Redesigning a minibinder for an Escherichia coli type II traffic warden ATPase

The surface this binder covered, on a type II traffic warden ATPase from Escherichia coli, had two main parts. One was a largely helical face offering a mix of greasy and polar side chains. The other was a strand at the end of the target chain, which paired backbone to backbone with the binder's fourth strand.

The target sequence, possibly a single domain of the protein, was: MLAPADQPPDDILDYVVVNTDKTGQIHVRVVEGKKHLRAVQDYLTRLCSRYPGKVSPFEFTTLDVIARLRQETVISGVENGINPVQQKMLGYISHAATLSASDLHITPGRDSTDFTYLEARVHGELELLDIVRKDEGLELLGATYSGMTDVIKGTQFDPGVPQDARLAERFLKLAGLFGARYSHYPCVGGLYAVLRLIKDDSQPYTDIQYAGVSP

The 93-residue minibinder began as: SEERMREAMRRIDEALYRLGLLLILSVLSRGLLIFFSEDMRVAVRIRENRDGSFAYIINIKVKGSDEAAMRRAREVIDAVSEVLREAYREYLQ

Structure prediction before any mutation:
Amino acid sequence: MLAPADQPPDDILDYVVVNTDKTGQIHVRVVEGKKHLRAVQDYLTRLCSRYPGKVSPFEFTTLDVIARLRQETVISGVENGINPVQQKMLGYISHAATLSASDLHITPGRDSTDFTYLEARVHGELELLDIVRKDEGLELLGATYSGMTDVIKGTQFDPGVPQDARLAERFLKLAGLFGARYSHYPCVGGLYAVLRLIKDDSQPYTDIQYAGVSP
Amino acid sequence: SEERMREAMRRIDEALYRLGLLLILSVLSRGLLIFFSEDMRVAVRIRENRDGSFAYIINIKVKGSDEAAMRRAREVIDAVSEVLREAYREYLQ
């Protein structure tokens, strides 16, 4: 409901949560110990100025409550404007990112079959993540191109011609990515698409894989 | 069954939440769970076998390489393993 410019800026996201109820009323929760920060005060002042009469009295709370509210927002997916197909695609991207893949390859109609292969390039080798139907693969790519990329003016997803786009950081931030570069071109029997993952390597990580069977 | 898969995934979410991990994405059809915390990212993929047991893979990216980081990763592995072991015991009854 709020315009993107009226969301809390990144530097105060740990301290402020804002949502809008069905009546259009804006509800704000602020960490008690952080309410005096200039960035928080500036934001709250701007919010009340932009939405006179629509902002409920501020509620003061703890860091733990803010973290839980953010978790609920991520789990719902609805607040980010991601539909179920895009959620599935984000799942594949997130899986590839967790494997430290450089690229995610998606090939609907591979070898002129009715199937789509989803493969991650890990340490220079393609690793199979999943096989789905050709039409499901096209649906994943179309939903991604149309709804998760930064502005493609006047262009719709067209598997019949080469297309390029960039996925916005806001969709991929939690996976530790600055974004992804989308490219596809038509091939005999299908489509060849690659997402080149743009990693945020600001922190060193250790990779661990464990495989098990219960019992 | 879809119901056993859904319940196992819910219990994994519960267990890892107690370890400070937040569920980012859940894909029931793939048995996939992706988690995030300040110090780690976790991907869990599970599959139900015909005998009622679960096969699973856990991929973890954890900050650092010291003993504390390795202990954190082990806690995640143990929590997932225990949920799935208990789910299998319940199936055998």
């Amino acid at each position: 409901m709020l315009a993107p410019a009226d969301q809390p800026p990144d530097d105060i996201l740990d301290y402020v949560v804002v949502n809008t109820d069905k009546t259009g009323q804006i509800h704000v929760r602020v960490v008690e110990g952080k309410k005096h920060l200039r960035a928080v005060q500036d934001y709250l002042t701007r919010l009340c100025s932009r939405y006179p009469g629509k902002v409920s009295p501020f509620e003061f709370t703890t860091l733990d409550v803010i973290a839980r509210l953010r978790q609920e927002t991520v789990i719902s997916g609805v607040e980010n404007g991601i539909n179920p197909v895009q959620q599935k695609m984000l799942g594949y991207i997130s899986h590839a990112a967790t494997l430290s893949a450089s690229d995610l390859h998606i090939t609907p109609g591979r070898d002129s079959t009715d199937f789509t292969y989803l493969e991650a390039r890990v340490h220079g080798e393609l690793e199979l993540l999943d096989i789905v139907r050709k039409d499901e693969g096209l649906e994943l790519l179309g939903a991604t191109y149309s709804g998760m990329t930064d502005v493609i003016k006047g262009t719709q997803f067209d598997p019949g011609v080469p297309q390029d786009a960039r996925l916005a950081e806001r969709f991929l931030k939690l996976a530790g990515l600055f974004g992804a570069r989308y490219s596809h071109y038509p091939c005999v029997g299908g489509l060849y698409a690659v997402l080149r993952l743009i990693k945020d390597d600001s922190q060193p990580y250790t990779d661990i894989q464990y495989a098990g069977v219960s019992p | 069954s879809e119901e056993r898969m859904r319940e196992a995934m819910r219990r994994i979410d519960e267990a890892l939440y107690r370890l400070g991990l937040l569920l980012i994405l859940s894909v029931l059809s793939r048995g996939l769970l992706i988690f995030f915390s300040e110090d780690m990212r976790v991907a869990v993929r599970i599959r139900e076998n015909r005998d009622g047991s679960f096969a699973y893979i856990i991929n973890i990216k954890v900050k650092g390489s010291d003993e504390a980081a390795m202990r954190r990763a082990r806690e995640v592995i143990d929590a997932v393993s225990e949920v799935l072991r208990e789910a299998y015991r319940e199936y055998l009854q």

All structures and binding outcomes here were computed rather than measured. Each variant made one or more swaps in the parent sequence, meaning the best binder up to that point.

1. Glutamate in place of both Phe36 and Ala68 was flagged as probably neutral for predicted affinity, and the parent sequence stayed. On the binder's second strand, Phe36 had rested against target Leu174, whereas glutamate found no steady partner. Position 68, in the second helix, had none before or after. Binder Arg41 gained hydrogen bonds to target Thr98 and the Ala175 backbone, while binder Lys61 let go of target Thr98 and Ser100, so gains and losses may have cancelled.

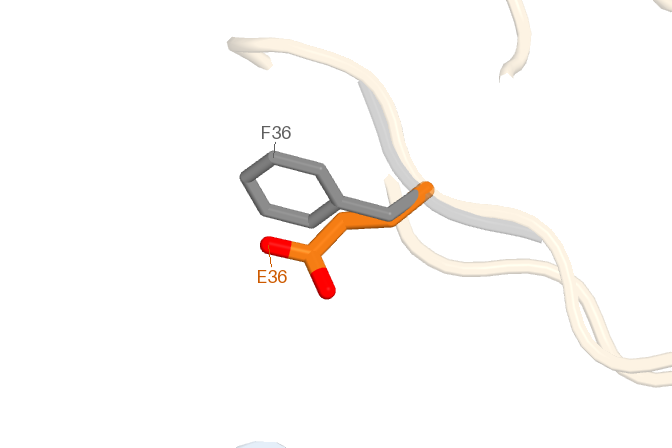
Glutamate in place of Phe36, with the old binder laid onto the new pose, the old side chain gray and the new orange; target residues, blue in close-ups, are too distant to appear. Each close-up shows one of several predicted models, with close polar atoms joined by dashes; some don't hold up in repeat predictions, and the text doesn't count them.

2. Following swaps to asparagine in place of Ala43, serine in place of Ala55 and glutamine in place of Ile77, predicted binding was reduced. Asn43, on the third strand, kept target Thr98 and added hydrogen bonds to target His95, while position 55 remained peripheral. Gln77, in the second helix, still met target Tyr210, but binder Tyr56 lost that ring. A polar amide may have suited this aromatic patch poorly, although no swap was tested alone.

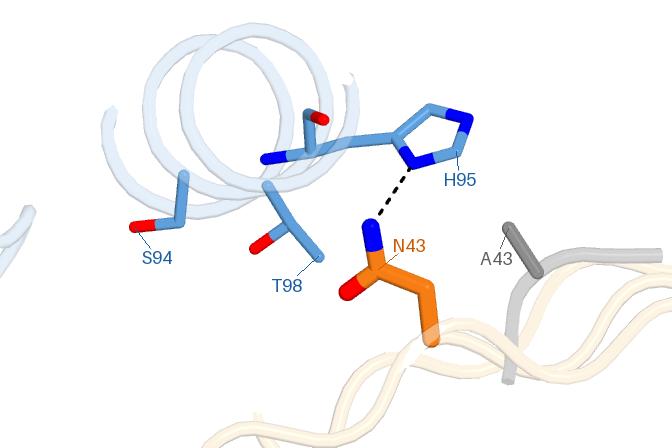
Asparagine in place of Ala43, with target Ser94, His95 and Thr98.

3. As a result of glutamate in place of Phe36 and valine in place of Ile57, predicted affinity was gained, and this variant became the parent sequence. Valine, a smaller residue well suited to strands, kept the fourth strand's contact with target Gln209. Glu36 again gave up target Leu174, and binder Arg41 gained the same bonds as in the first variant. Binder Arg30 also bonded to target His95, while binder Lys61 lost target Ser100 and Asp207. The earlier neutral result hinted that valine mattered, but that variant also carried Glu68, so the credit remained uncertain.

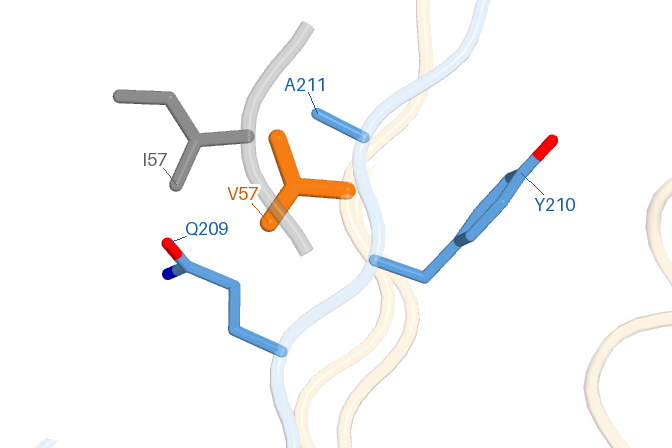
Valine in place of Ile57, with target Gln209, Tyr210 and Ala211.

4. Lysine in place of Arg30, when put into the parent sequence, shifted predicted binding unfavorably. From its loop, arginine had leaned on target Tyr92 and hydrogen-bonded to target His95. Lysine did neither, lying against target Asp130 instead. Keeping the positive charge was apparently not enough.

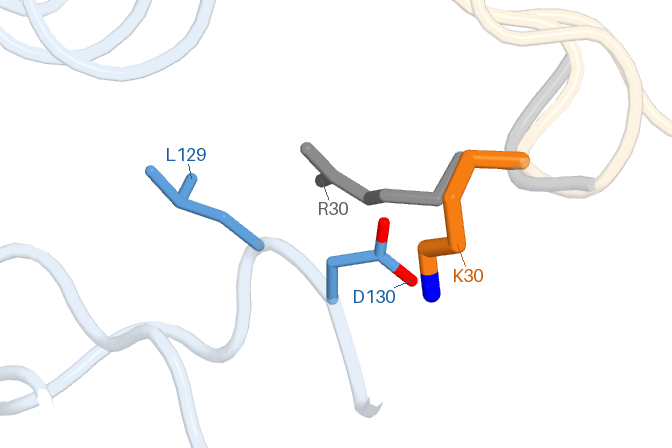
Lysine in place of Arg30, the old binder laid onto the new pose, with target Leu129 and Asp130.

5. Seemingly, the variant with valine in place of Ala8 had about the same predicted affinity as the parent sequence, which was retained. Neither side chain at this first-helix position engaged the target steadily, so the extra bulk presumably had nothing to grip.

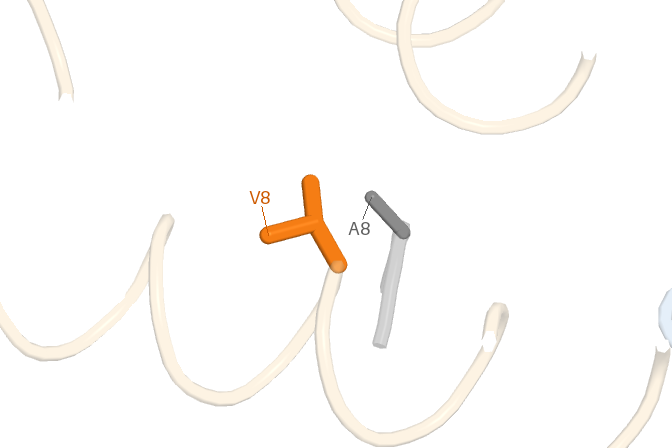
Valine in place of Ala8, with no target residue near enough to draw.

6. Leucine in place of Tyr17, with asparagine in place of Ser65, registered as making little difference to predicted affinity, and neither was kept. Position 17, in the first helix, traded target Val65 for target Arg29. The binder's loop position 65 only grazed target Thr206 either way. Neither looked like an anchor.

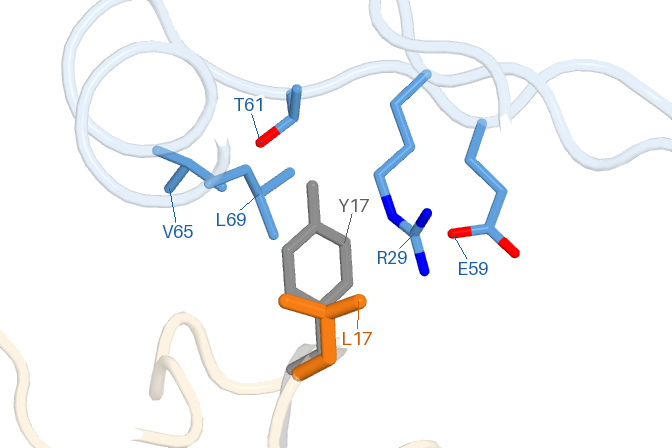
Leucine in place of Tyr17, with target Arg29, Glu59, Thr61, Val65 and Leu69.

7. Following the introduction of leucine in place of Phe54, serine in place of Val57 and phenylalanine in place of Val62, predicted binding was sharply reduced. All lay on the fourth strand, where Phe54 and Val62 had made backbone bonds to target Ser214 and Thr206, and Val57 had touched target Gln209. The variant could not be placed reliably, so its contacts were unknown. Losing strand-favoring valines may have unsettled the pairing.

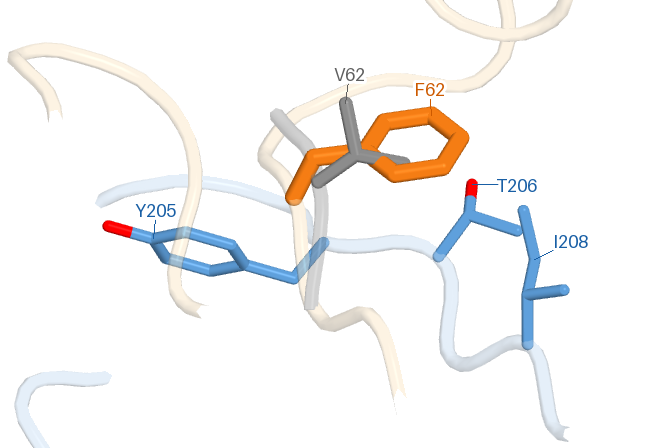
Phenylalanine in place of Val62, the variant laid onto the earlier pose, with target Tyr205, Thr206 and Ile208.

8. As a result of asparagine in place of Asp13, glutamate in place of Arg50 and serine in place of Ala55, modelled affinity rose, and all three entered the parent sequence. In the first helix, Asn13 settled against target Gln71, where aspartate had made no lasting contact, and binder Leu23 picked up target Val74. A neutral amide may have been more comfortable near target Glu72. Loop position 50 stayed unengaged and position 55 still only brushed target Gly212 and Val213, but their contributions could not be separated out.

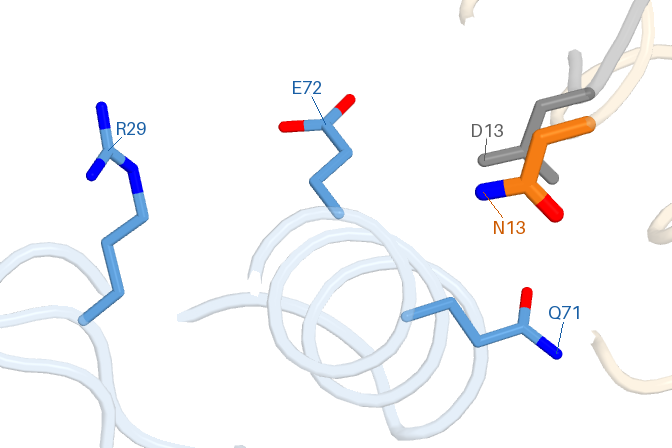
Asparagine in place of Asp13, with target Arg29, Gln71 and Glu72.

9. Tryptophan in place of both Ile60 and Gly64, with leucine in place of Lys63, shifted predicted binding very unfavorably. At the end of the fourth strand and just beyond, Ile60 had paired with target Ile208, Lys63 had engaged target Gln203 and Tyr205, and the Gly64 backbone had bonded to target Pro204 and Thr206. No trustworthy arrangement emerged for the variant. Crowding by the large rings, or the loss of glycine's flexibility, was a plausible cause.

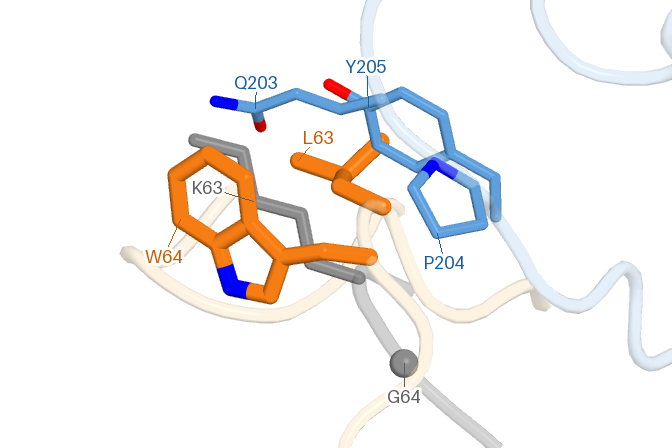
Tryptophan in place of Gly64 and leucine in place of Lys63, the variant laid onto the earlier pose, with target Gln203, Pro204 and Tyr205.

10. The variant with histidine in place of Arg41, asparagine in place of Val57 and threonine in place of Lys61 seemingly had far lower predicted affinity than the parent sequence. From the third strand, Arg41 had bonded to target Thr98 and the backbones of target Leu174 and Ala175. The shorter histidine kept only the Leu174 bond and touched target Gly176. On the fourth strand, Asn57 lost target Gln209, while Thr61 kept target Tyr205 and bonded to target Asp207. Both arginine's reach and valine's packing may have been missed.

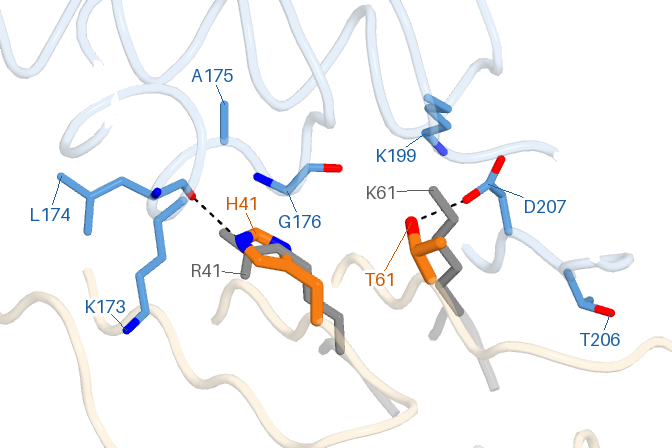
Histidine in place of Arg41 and threonine in place of Lys61, with target Lys173 through Gly176, Lys199, Thr206 and Asp207.

11. Phenylalanine in place of Arg45, with arginine in place of Lys63, was flagged for a predicted loss of affinity. On the third strand, Arg45 had donated a hydrogen bond to the backbone of target Leu129, which phenylalanine's ring could not do. Arg63 lost lysine's bond to target Gln203 and merely skimmed target Pro204 and Tyr205. Either loss could have contributed.

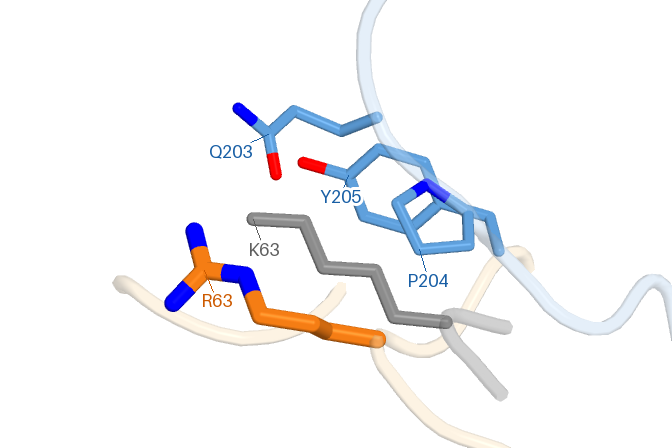
Arginine in place of Lys63, with target Gln203, Pro204 and Tyr205.

12. Following a swap to tyrosine in place of Arg10, predicted binding was essentially unaltered, and the parent sequence stood. From the first helix, arginine had hardly reached target Glu72, whereas tyrosine lay against target Arg68 and Gln71. Meanwhile binder Arg41 stopped packing against target Ala175. Added contact did not automatically make a better design.

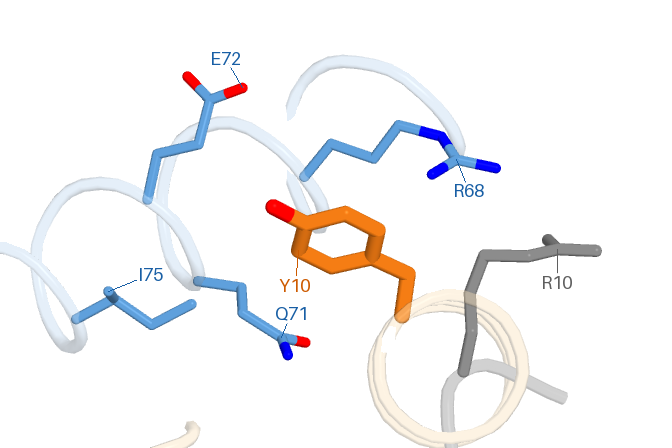
Tyrosine in place of Arg10, with target Arg68, Gln71, Glu72 and Ile75.

13. As a result of histidine in place of Tyr17, tyrosine in place of Ala43 and threonine in place of Lys63, much predicted affinity was lost. His17 gave up tyrosine's contact with target Ala67, and Thr63 lost lysine's hold on target Gln203 and Tyr205. Tyr43 still met target Thr98, but binder Leu32, Ile34 and Arg41 lost interactions with target His95, Ser94 and Thr98, respectively. The large ring may have propped the sheet away from the target helix, though the other swaps clouded that reading.

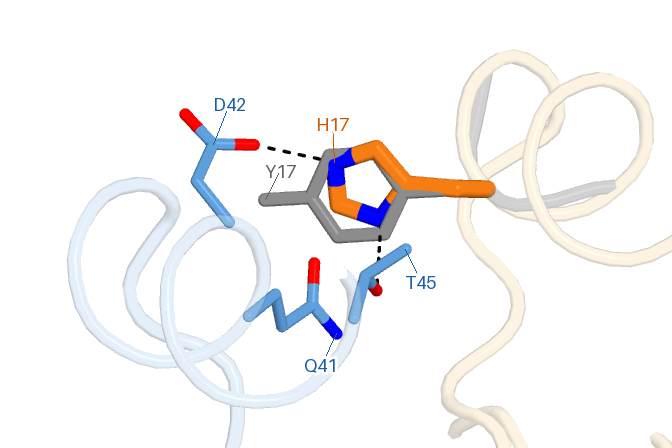
Histidine in place of Tyr17, the old binder laid onto the new pose, with target Gln41, Asp42 and Thr45.

14. Serine in place of Leu23 and glutamine in place of Ile60, when set into the parent sequence, moved predicted binding steeply downward. On the first strand, serine lost leucine's contacts with target Gln71 and Val74. Gln60 kept its backbone pairing with target Ile208, but binder Val62 lost its packing on target Thr206 and binder Gly64 its bond to target Pro204. Making these hydrophobic positions polar may have loosened both parts of the interface.

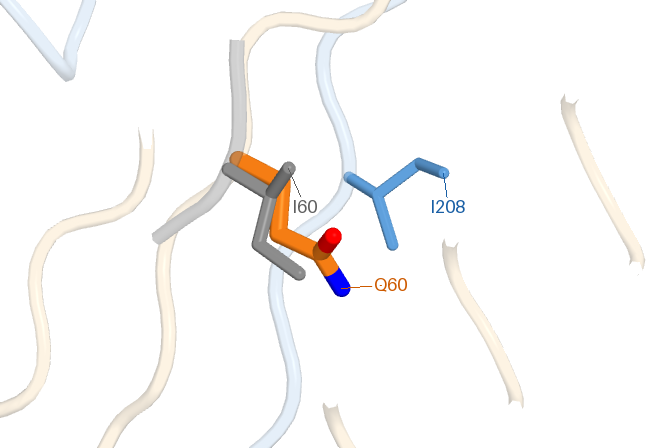
Glutamine in place of Ile60, with target Ile208.

15. Seemingly, the variant with isoleucine in place of Arg30 had far higher predicted affinity, and it became the parent sequence. Isoleucine gave up the hydrogen bond to target His95 but kept target Tyr92 and added target Lys88. Nearby, binder Val27 met target Gln87, binder Arg45 formed a salt bridge with target Asp130, and binder Asn59 took over bonding to His95. Taken with the lysine variant, which had lost Tyr92, this lone swap suggested that the loop benefited from hydrophobic packing against that ring and, probably, the carbon stem of Lys88.

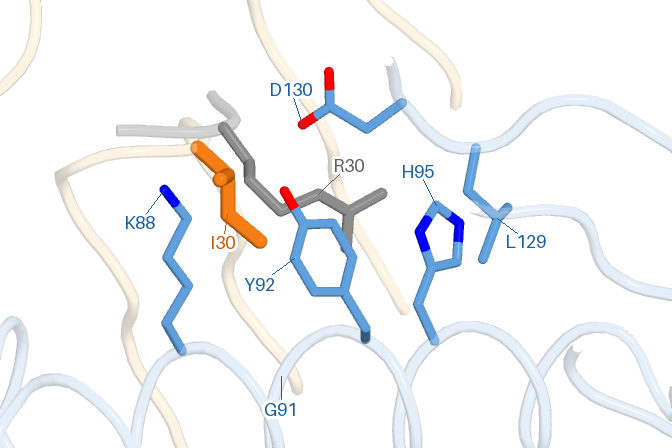
Isoleucine in place of Arg30, with target Lys88, Gly91, Tyr92, His95, Leu129 and Asp130.

16. Valine in place of Ile24 was flagged as likely to leave computed affinity unchanged, and was not carried forward. On the first strand, isoleucine had only skirted target Leu174, and valine made similarly faint contact with target Ile75 and Leu174. There was apparently little packing to lose.

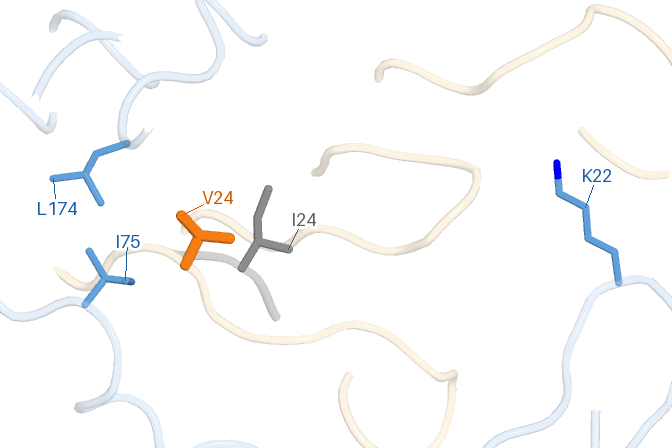
Valine in place of Ile24, with target Lys22, Ile75 and Leu174.

17. Following a swap to glutamine in place of Glu14, expected binding stayed about the same, so glutamate remained. Neither residue held a steady target contact from the first helix. Unlike the earlier change at binder position 13, removing this charge brought no new partner.

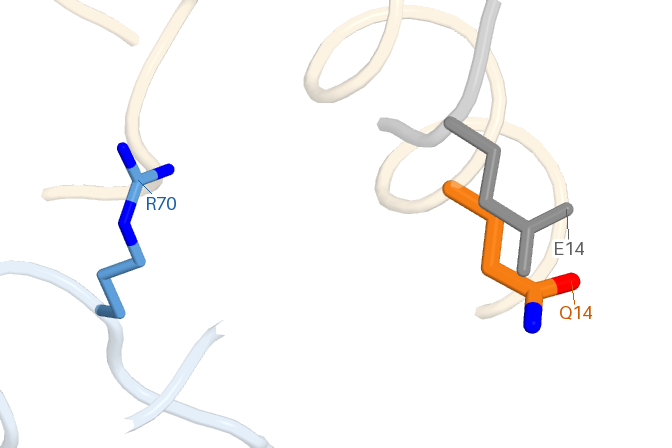
Glutamine in place of Glu14, with target Arg70.

18. As a result of serine in place of Leu22, tyrosine in place of Arg45 and aspartate in place of Ser65, predicted affinity fell heavily. Tyr45 stayed against target His95 and hydrogen-bonded to it, but lost arginine's bond to the target Leu129 backbone and its salt bridge with target Asp130. Binder Leu32 also came off His95. First-strand position 22 remained unengaged, and loop position 65 still only grazed target Thr206. Losing arginine was the most visible explanation, although the other swaps might have disturbed the binder's own fold.

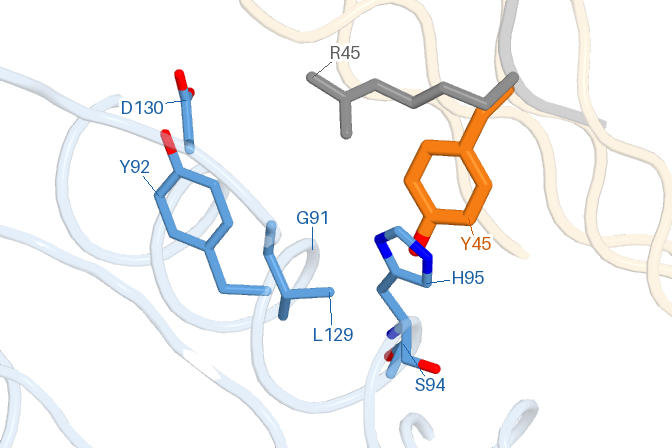
Tyrosine in place of Arg45, with target Gly91, Tyr92, Ser94, His95, Leu129 and Asp130.

The best design overall was variant 15, which had accumulated Asn13, Ile30, Glu36, Glu50, Ser55 and Val57. It was predicted to bind far better than the starting design, with a confidently modelled interface.

Its sequence was: SEERMREAMRRINEALYRLGLLLILSVLSIGLLIFESEDMRVAVRIRENEDGSFSYVINIKVKGSDEAAMRRAREVIDAVSEVLREAYREYLQ

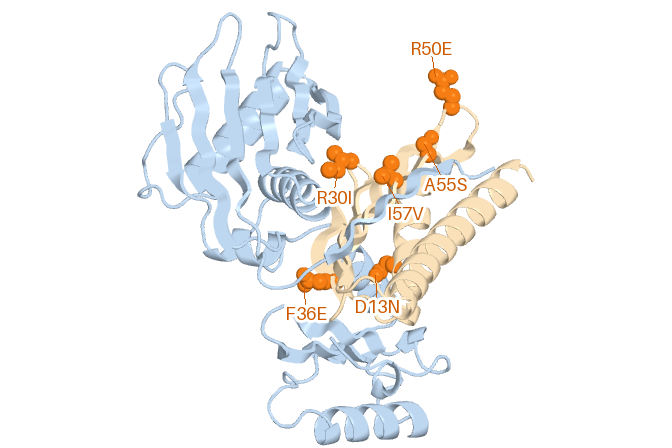
The whole final complex, target pale blue and binder pale orange, with side chains that differ from the start as orange spheres.

So what did this target want from a binder? The predictions favored an intact fourth strand, with binder positions 54, 56, 58, 60 and 62 pairing along the target backbone from Ser214 back to Thr206. The best design kept branched hydrophobic residues at 57, 60 and 62, lysine at 63 reaching target Gln203 and Tyr205, and glycine at 64. Binder Tyr56, Ile58 and Ile77 gathered around target Tyr210.

On the helical face, the clearest predicted preference was for isoleucine at binder position 30, against target Lys88 and Tyr92. Evidence from combined swaps also favored leucine at 23 against target Val74, a small residue at 43 beside target Thr98, and long, hydrogen-donating arginines at 41 and 45, both reaching the target backbone and the latter pairing with target Asp130.

The predictions argued against lysine at binder position 30 and, less separably, against aromatic rings at 41, 43 or 45, replacing Lys63, polar residues at 23, 57, 60 or 77, and bulky additions near the end of the pairing strand. Swaps at binder positions 8, 10, 14 and 24 made little predicted difference.